Side-chain swaps in a minibinder against a NUDIX hydrolase

The target is a NUDIX hydrolase from the Parcubacteria group.

Target sequence: MSDDIPQFGIKPELGYTERRCVYAIVFDDTDRLLVLKVNGVFHLPGGGIEADEDPETAVMREAEEEAGCEISDLQFLGKANQFFLKSDQCPLNKLGIFYRARLKQIDPSKGIEESHEVCWLTPEDFIRVPSGEFQKWAVKKSLLD

Starting binder sequence: QKYRLELKQEGDVLIVINGKEFKTLEEIKAYLKQVAKENKDVEVLVKYYEQVQRAIDIEEAKGNEKIVKLLKEIQSIVFSLIEGIFEDKFGQ

In silico complex, binder last:
């Protein structure tokens, strides 16, 4: 019997759209997690997969764009999904693909996402701040290795 | 006073938000959707998230598993709406 992909968030009653997303779990030498902060909300480096883009290419691109971060040695960690409500639009199910990756180098000043602040959190802190449930799941899973 | 969210287990009331009593998750979701609609920035929802997290910490320490589960459901609604605002703003 195989494990199902974890599904977080509240299932919408009528319908939803889907979006394939990728995320990177990257630790520094002191076991702090690379995280992006936007307006008091926290997320792993990542985002939507572009047309004709494979997941590993997408996650490397997002790390560079958001954090000025070069990653390597990607290891597939797992998949997890999350429903997101909207106030007056069709809900979204993010289909998350998670990789653990090695930090090669980082220069936050080279990131091109203007509102993203690079910060380093312990896994315990990331689990407690405003962040996605499926991302918290992935971080916890990464600690079991 | 403003932007306050308090756990209240008296009678059939689940929580109080800004002095308003709520009895069901459906009522809470409807109210929070309105908050998200009125607030283009996520500041208010982030404050609710943090207050719910503090309540989770307290109730976990007491071993109140059913209340913790309820609080986590409320927190999931709050974060879902935060992310919805980001999707509208950044398209990600």
């Amino acid at each position: 019997m195989s494990d199902d992909i974890p599904q977080f968030g509240i299932k919408p009653e009528l319908g939803y759209t889907e979006r394939r997303c990728v995320y990177a779990i990257v630790f520094d030498d002191t076991d702090r997690l690379l995280v992006l902060k936007v307006n008091g909300v926290f997320h792993l480096p990542g985002g939507g997969i572009e047309a004709d883009e494979d997941p590993e290419t997408a996650v490397m691109r997002e790390a560079e764009e958001e954090a000025g971060c070069e990653i390597s040695d990607l290891q597939f960690l797992g998949k997890a999904n999350q429903f997101f409500l909207k106030s007056d639009q069709c809900p979204l199910n993010k289909l998350g693909i998670f990789y653990r990756a090695r930090l090669k180098q980082i220069d936050p000043s080279k990131g091109i996402e203007e509102s993203h602040e690079v910060c380093w959190l312990t896994p315990e802190d990331f689990i407690r701040v405003p962040s996605g449930e499926f991302q918290k799941w992935a971080v916890k899973k990464s600690l079991l290795d | 006073q403003k932007y306050r969210l308090e756990l209240k287990q008296e009678g059939d009331v689940l929580i109080v938000i800004n002095g308003k009593e709520f009895k069901t998750l459906e009522e809470i979701k409807a109210y929070l959707k309105q908050v998200a609609k009125e607030n283009k920035d996520v500041e208010v929802l982030v404050k609710y998230y943090e207050q719910v997290q503090r309540a989770i910490d307290i109730e976990e320490a007491k071993g109140n598993e059913k209340i913790v589960k309820l609080l986590k459901e409320i927190q999931s609604i709050v974060f879902s709406l935060i992310e919805g605002i980001f999707e509208d703003k950044f398209g990600q």

All structures and binding effects described here are computed predictions, not measurements.

Round 1. D57H, in the binder's second helix, ranks lower than the starting sequence, which remains the working design. D57 forms a salt bridge with target R128, whereas histidine finds no steady partner. Being mostly uncharged at neutral pH, it is probably a poor substitute for a carboxylate opposite arginine.

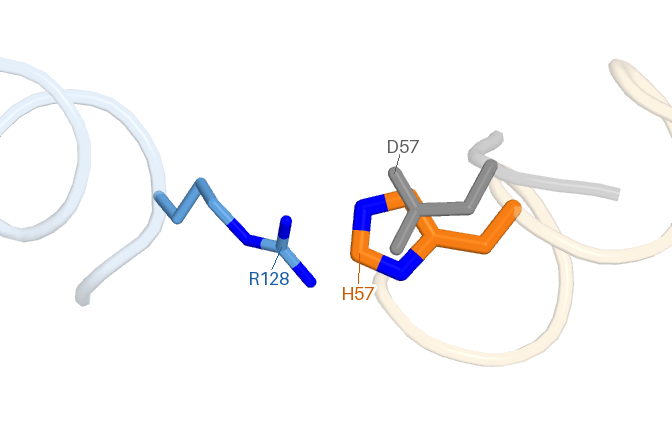
D57H beside target R128, with the old side chain in gray, the new one in orange and target residues in blue. Each close-up shows one of several predicted models, with close polar atoms joined by dashes; the text counts only contacts that most of the models share.

Round 2. With Y49F, also in the second helix, the modelled interaction gets weaker, and the tyrosine stays. Either ring packs against target V129 and P130, but only tyrosine hydrogen-bonds to the V129 backbone and to K136. Since the swap removes just the hydroxyl, these polar contacts are the likely source of the difference.

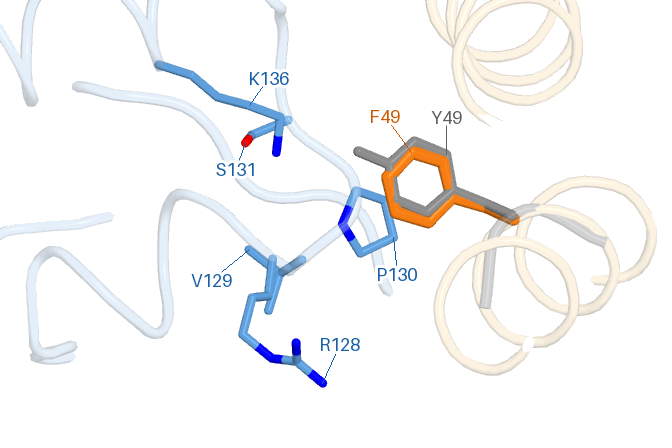
Y49F with target R128, V129, P130, S131 and K136.

Round 3. Q53H+E87K+Q92M is predicted to be severely damaging and is discarded. In the binder's third helix, E87 forms salt bridges with target R19 and K94; lysine instead brings a positive charge close to them. In the binder's tail, position 92 loses its backbone hydrogen bond to R19, while H53 in the second helix gains packing against target R128. Charge repulsion is the most plausible cause, though this round cannot separate the swaps.

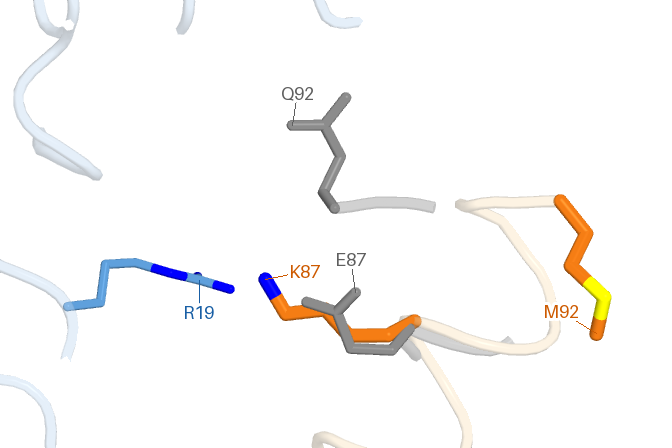
E87K and Q92M near target R19, with the old binder laid onto the new pose.

Round 4. E83L+E87D+F90Y, all in the third helix, ranks higher and becomes the working design. L83 gives up the glutamate's salt bridge to target K94 but still packs on target F84, a natural partner for leucine. The shorter D87 keeps the salt bridge to target R19, pairs with K86 in place of K94, and lies against F84. F90 only grazes the target, whereas Y90 packs on V38 and hydrogen-bonds to N39. Binder Q53 also settles against target R128. Each swap is chemically reasonable, but the credit belongs to the set.

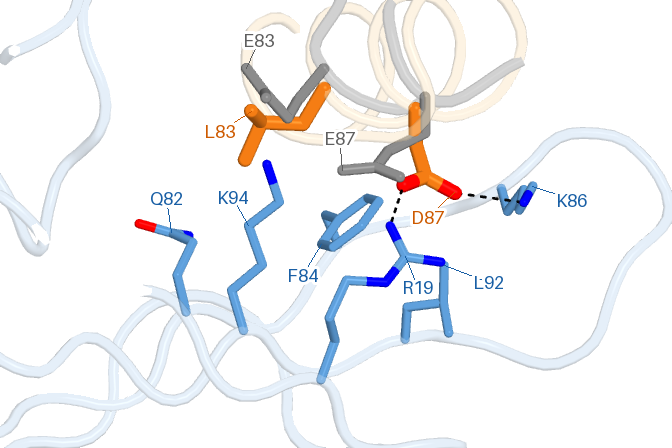
E87D and E83L among target R19, Q82, F84, K86, L92 and K94.

Round 5. D87K makes the modelled interaction much weaker, so the aspartate is retained. The salt bridges to target R19 and K86 disappear, and the lysine merely brushes K86. Here the charge reversal is tested alone, which supports the reading of round 3: this basic patch appears to need an acidic partner.

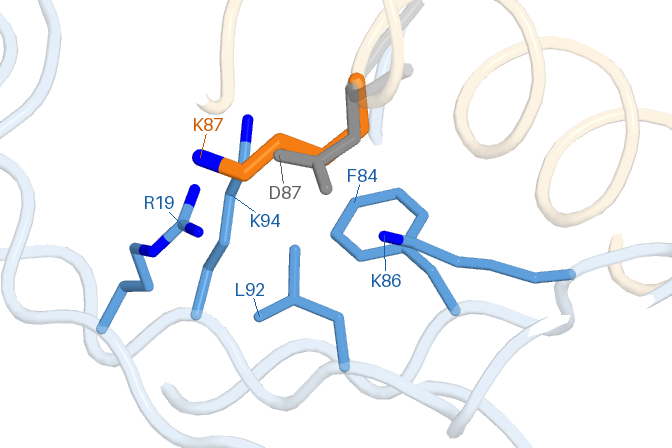
D87K with target R19, F84, K86, L92 and K94.

Round 6. Q53E+S76Q+D88L ranks far lower, and none of it is kept. In the third helix, S76 hydrogen-bonds to target E133, while the longer glutamine rests on target I10 instead. Replacing D88 with leucine trades a salt bridge to target K86 for packing on target Q89. E53 might be expected to pair with target R128, yet it makes less contact than the glutamine. The lost polar pairings may explain the drop, but their separate costs are unknown.

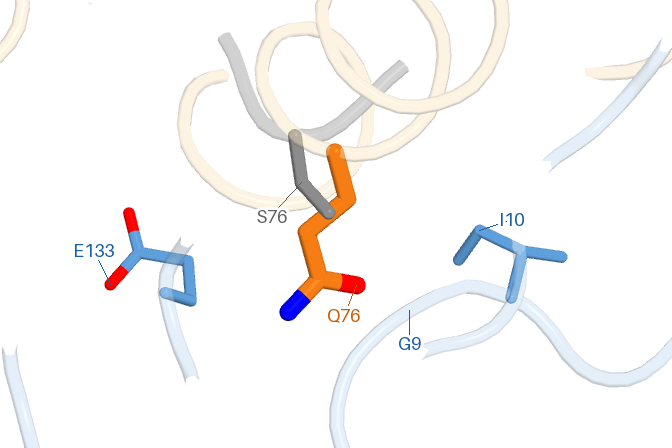
S76Q with target G9, I10 and E133.

Round 7. The swap D87Q is predicted to be damaging and is set aside. Glutamine packs on target K86 and L92 but cannot make the aspartate's salt bridges to R19 and K86. The penalty is smaller than with lysine, suggesting an order of preference at this position: negative, then neutral, then positive.

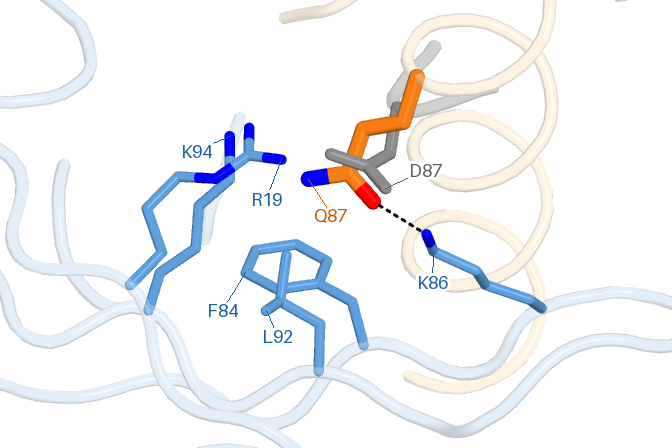
D87Q with target R19, F84, K86, L92 and K94.

Round 8. Q92M leaves the ranking about the same, and the working design keeps its glutamine. In this design, the tail residue hydrogen-bonds to target K94 through its own backbone, which methionine does equally. New packing on target H43 brings no clear benefit. The result also makes Q92M an unlikely main cause of the drop in round 3.

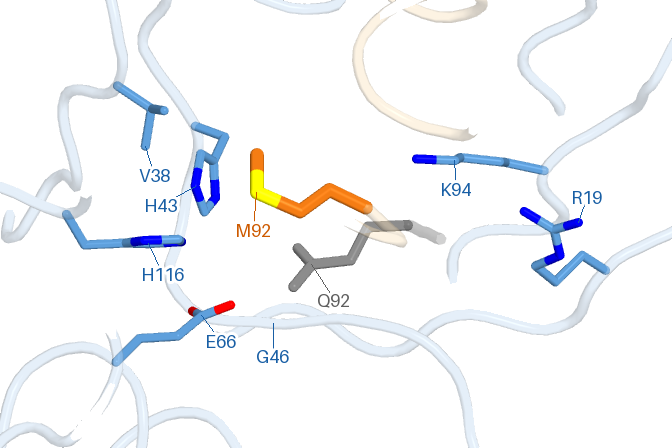
Q92M with target R19, V38, H43, G46, E66, K94 and H116.

Round 9. S80N, in the third helix, is predicted to be advantageous and joins the working design. Serine packs on target F84 and hydrogen-bonds to the backbone of L85, whereas asparagine only skims target G9 and the strand from Q82 to L85. These local contacts do not explain the gain. Elsewhere, binder V42 gains packing on target N39 and binder D88 gains a hydrogen bond to the backbone of target S87, so a small readjustment of the interface may be responsible.

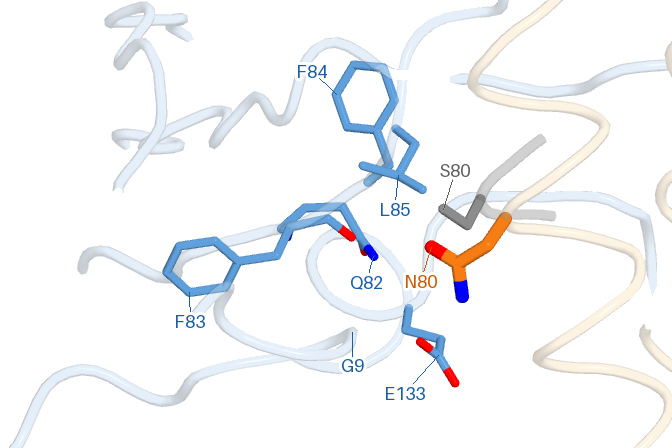
S80N with target G9, Q82, F83, F84, L85 and E133.

Round 10. Under Q53M the modelled interaction gets weaker, and the swap is dropped. Glutamine and methionine both pack on target R128, so the contacts offer no clear explanation. A polar amide may simply suit the surroundings of a charged arginine better.

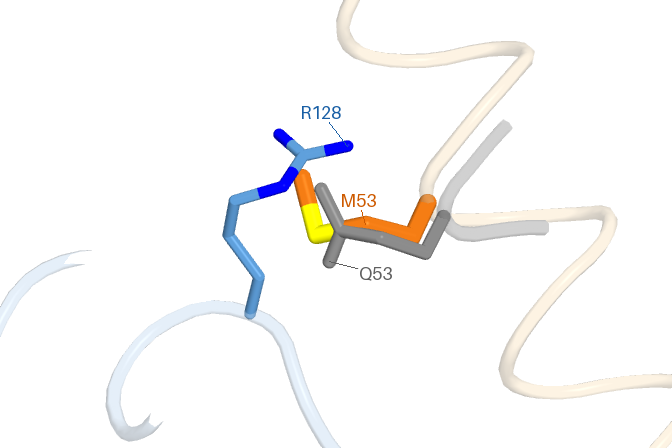
Q53M beside target R128.

Round 11. Y49R+F79Y+L83R ranks far below the working design and is not carried forward. No reliable binding arrangement is predicted, so the new contacts cannot be read. In the working design, Y49 lies on target V129 and P130, F79 in the third helix covers target V41 and P130 through G132, and L83 rests on target Q82 and F84. Making all these packing positions more polar, with charges at 49 and 83, plausibly undermines the interface, but no individual swap can be blamed.

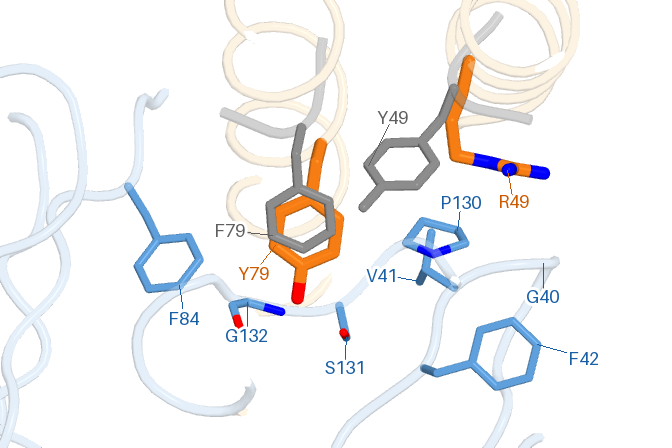
F79Y and Y49R with target G40, V41, F42, F84, P130, S131 and G132.

Round 12. For D41L, in the loop before the binder's second helix, the prediction is a much weaker interaction, so D41 stays. The aspartate hydrogen-bonds to target N39, while leucine makes no lasting contact. Far along the chain, binder D88 loses its salt bridge to target K86 and its bond to the S87 backbone, and binder Y90 leaves target V38. These distant losses suggest that D41 helps seat the binder as a whole.

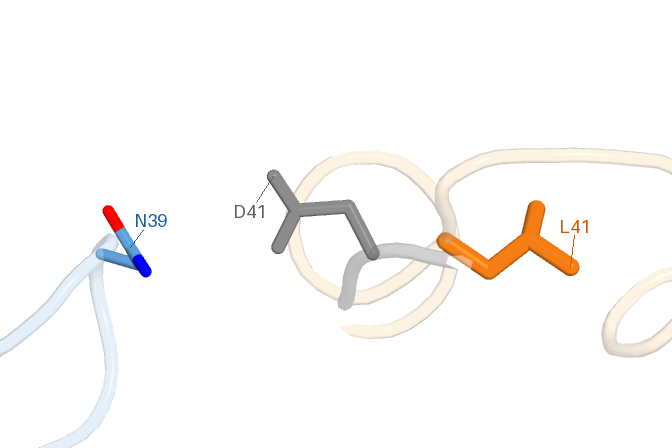
D41L beside target N39.

Round 13. E43S, in the second helix, is predicted to be tolerated, with essentially no change in rank, and is not adopted. Glutamate has only a glancing contact with target N39, and serine has no steady one. The comparison with D41 is instructive: of these neighboring acids, the one making a hydrogen bond appears to be the one that matters.

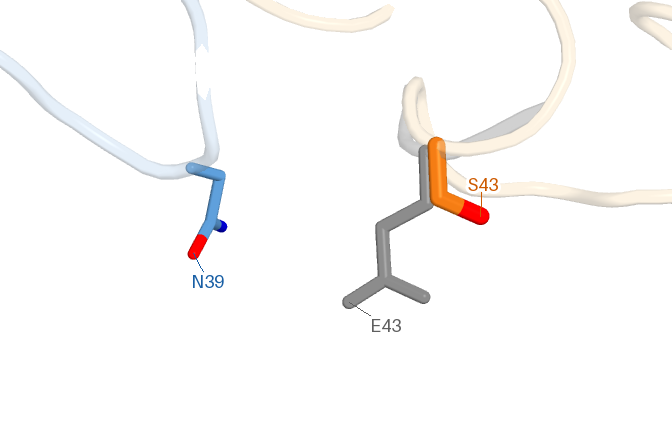
E43S beside target N39.

Round 14. The combination D57Q+G84N+D88L ranks lower, leaving the working design as it is. Q57 loses the salt bridge to target R128, and L88 loses the salt bridge to target K86 along with hydrogen bonding to S87. In the third helix, N84 does reach the S87 backbone. The binder also shifts, giving Y49 further contacts but breaking the bond from S76 to target E133. The gains apparently fail to offset the losses, in keeping with rounds 1 and 6, although the shift makes individual effects hard to assign.

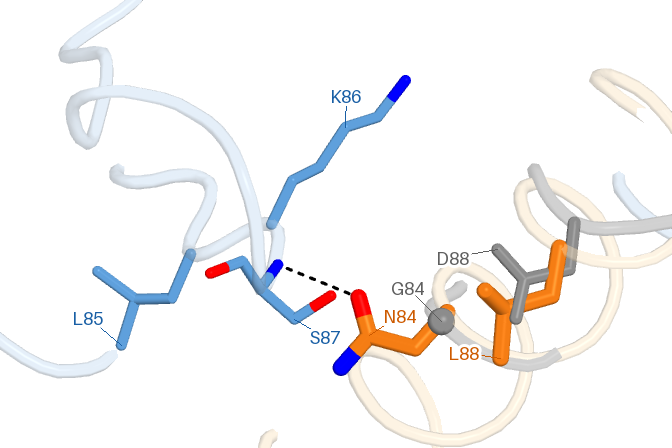
D88L and G84N with target L85, K86 and S87, the old binder laid onto the new pose.

Round 15. E43L+F79Y+I82V makes the modelled interaction far weaker and is left behind. L43 packs on target N39, and V82 in the third helix packs on target V41, both closer contacts than before. Y79 keeps the packing on target P130 through G132 and adds a hydrogen bond to the G132 backbone, but loses V41. The contacts do not readily explain so large a drop. The added hydroxyl may displace the ring, and F79Y also appears in round 11, but it is never tested alone.

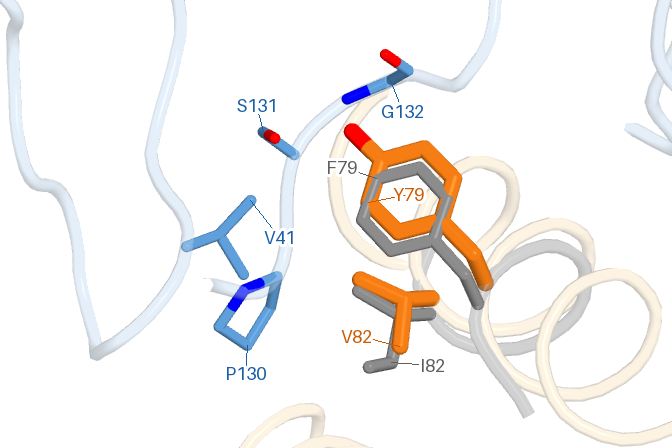
F79Y and I82V with target V41, P130, S131 and G132.

Round 16. K29F+Y49F+S76K is predicted to be damaging, and the working design stands. In the first helix, K29 barely reaches target I10, and phenylalanine finds no regular partner. F49 again lacks the hydrogen bonds to target V129 and K136. K76 lies against target E133 without forming a salt bridge, and the serine's hydrogen bond is gone. Given round 2, Y49F could account for the decline by itself.

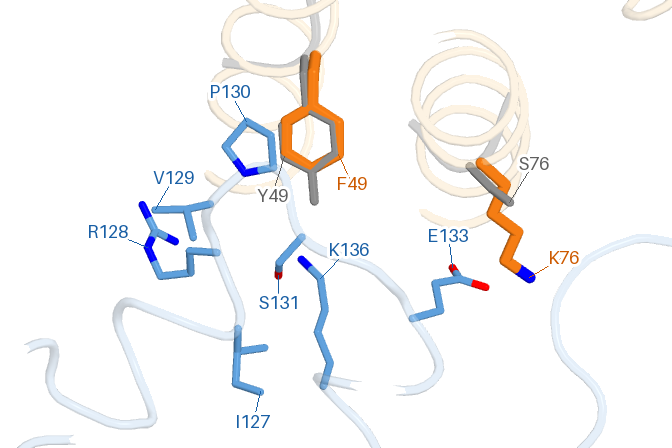
Y49F and S76K with target I127, R128, V129, P130, S131, E133 and K136.

The best design overall is the one reached in round 9, carrying S80N+E83L+E87D+F90Y. It ranks far higher than the start, and its interface is predicted with confidence.

Final binder sequence: QKYRLELKQEGDVLIVINGKEFKTLEEIKAYLKQVAKENKDVEVLVKYYEQVQRAIDIEEAKGNEKIVKLLKEIQSIVFNLILGIFDDKYGQ

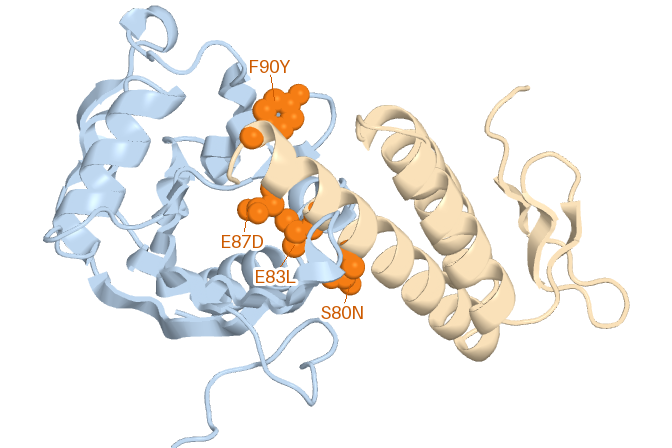
The final complex, with the target in pale blue, the binder in pale orange and the side chains that differ from the start as orange spheres.

Against this target, the predictions favor well-placed acidic side chains around a band of hydrophobic packing. Binder position 87 needs a negative charge facing target R19, K86 and K94. Aspartate is also favored at 57, opposite target R128, and at 41, bonded to target N39. Position 49 prefers tyrosine, whose ring covers target V129 and P130 while its hydroxyl supplies hydrogen bonding. Asparagine is preferred to serine at 80, and glutamine to methionine at 53, for less evident reasons.

Other preferences rest on combined swaps or on the final model. Binder F79, L83, F86 and Y90 provide the packing against target V38, V41, F84 and P130 through G132. Binder S76 offers a small hydrogen-bonding group to target E133, and D88 an acid to target K86 and S87. Positions 43 and 92 seem more permissive, tolerating serine and methionine respectively.

The predictions argue most strongly against a positive charge at 87 and a leucine at 41. They also discourage removing the hydroxyl at 49, trading salt bridges for neutral contacts at 57 or 87, and making the packing positions more polar all at once.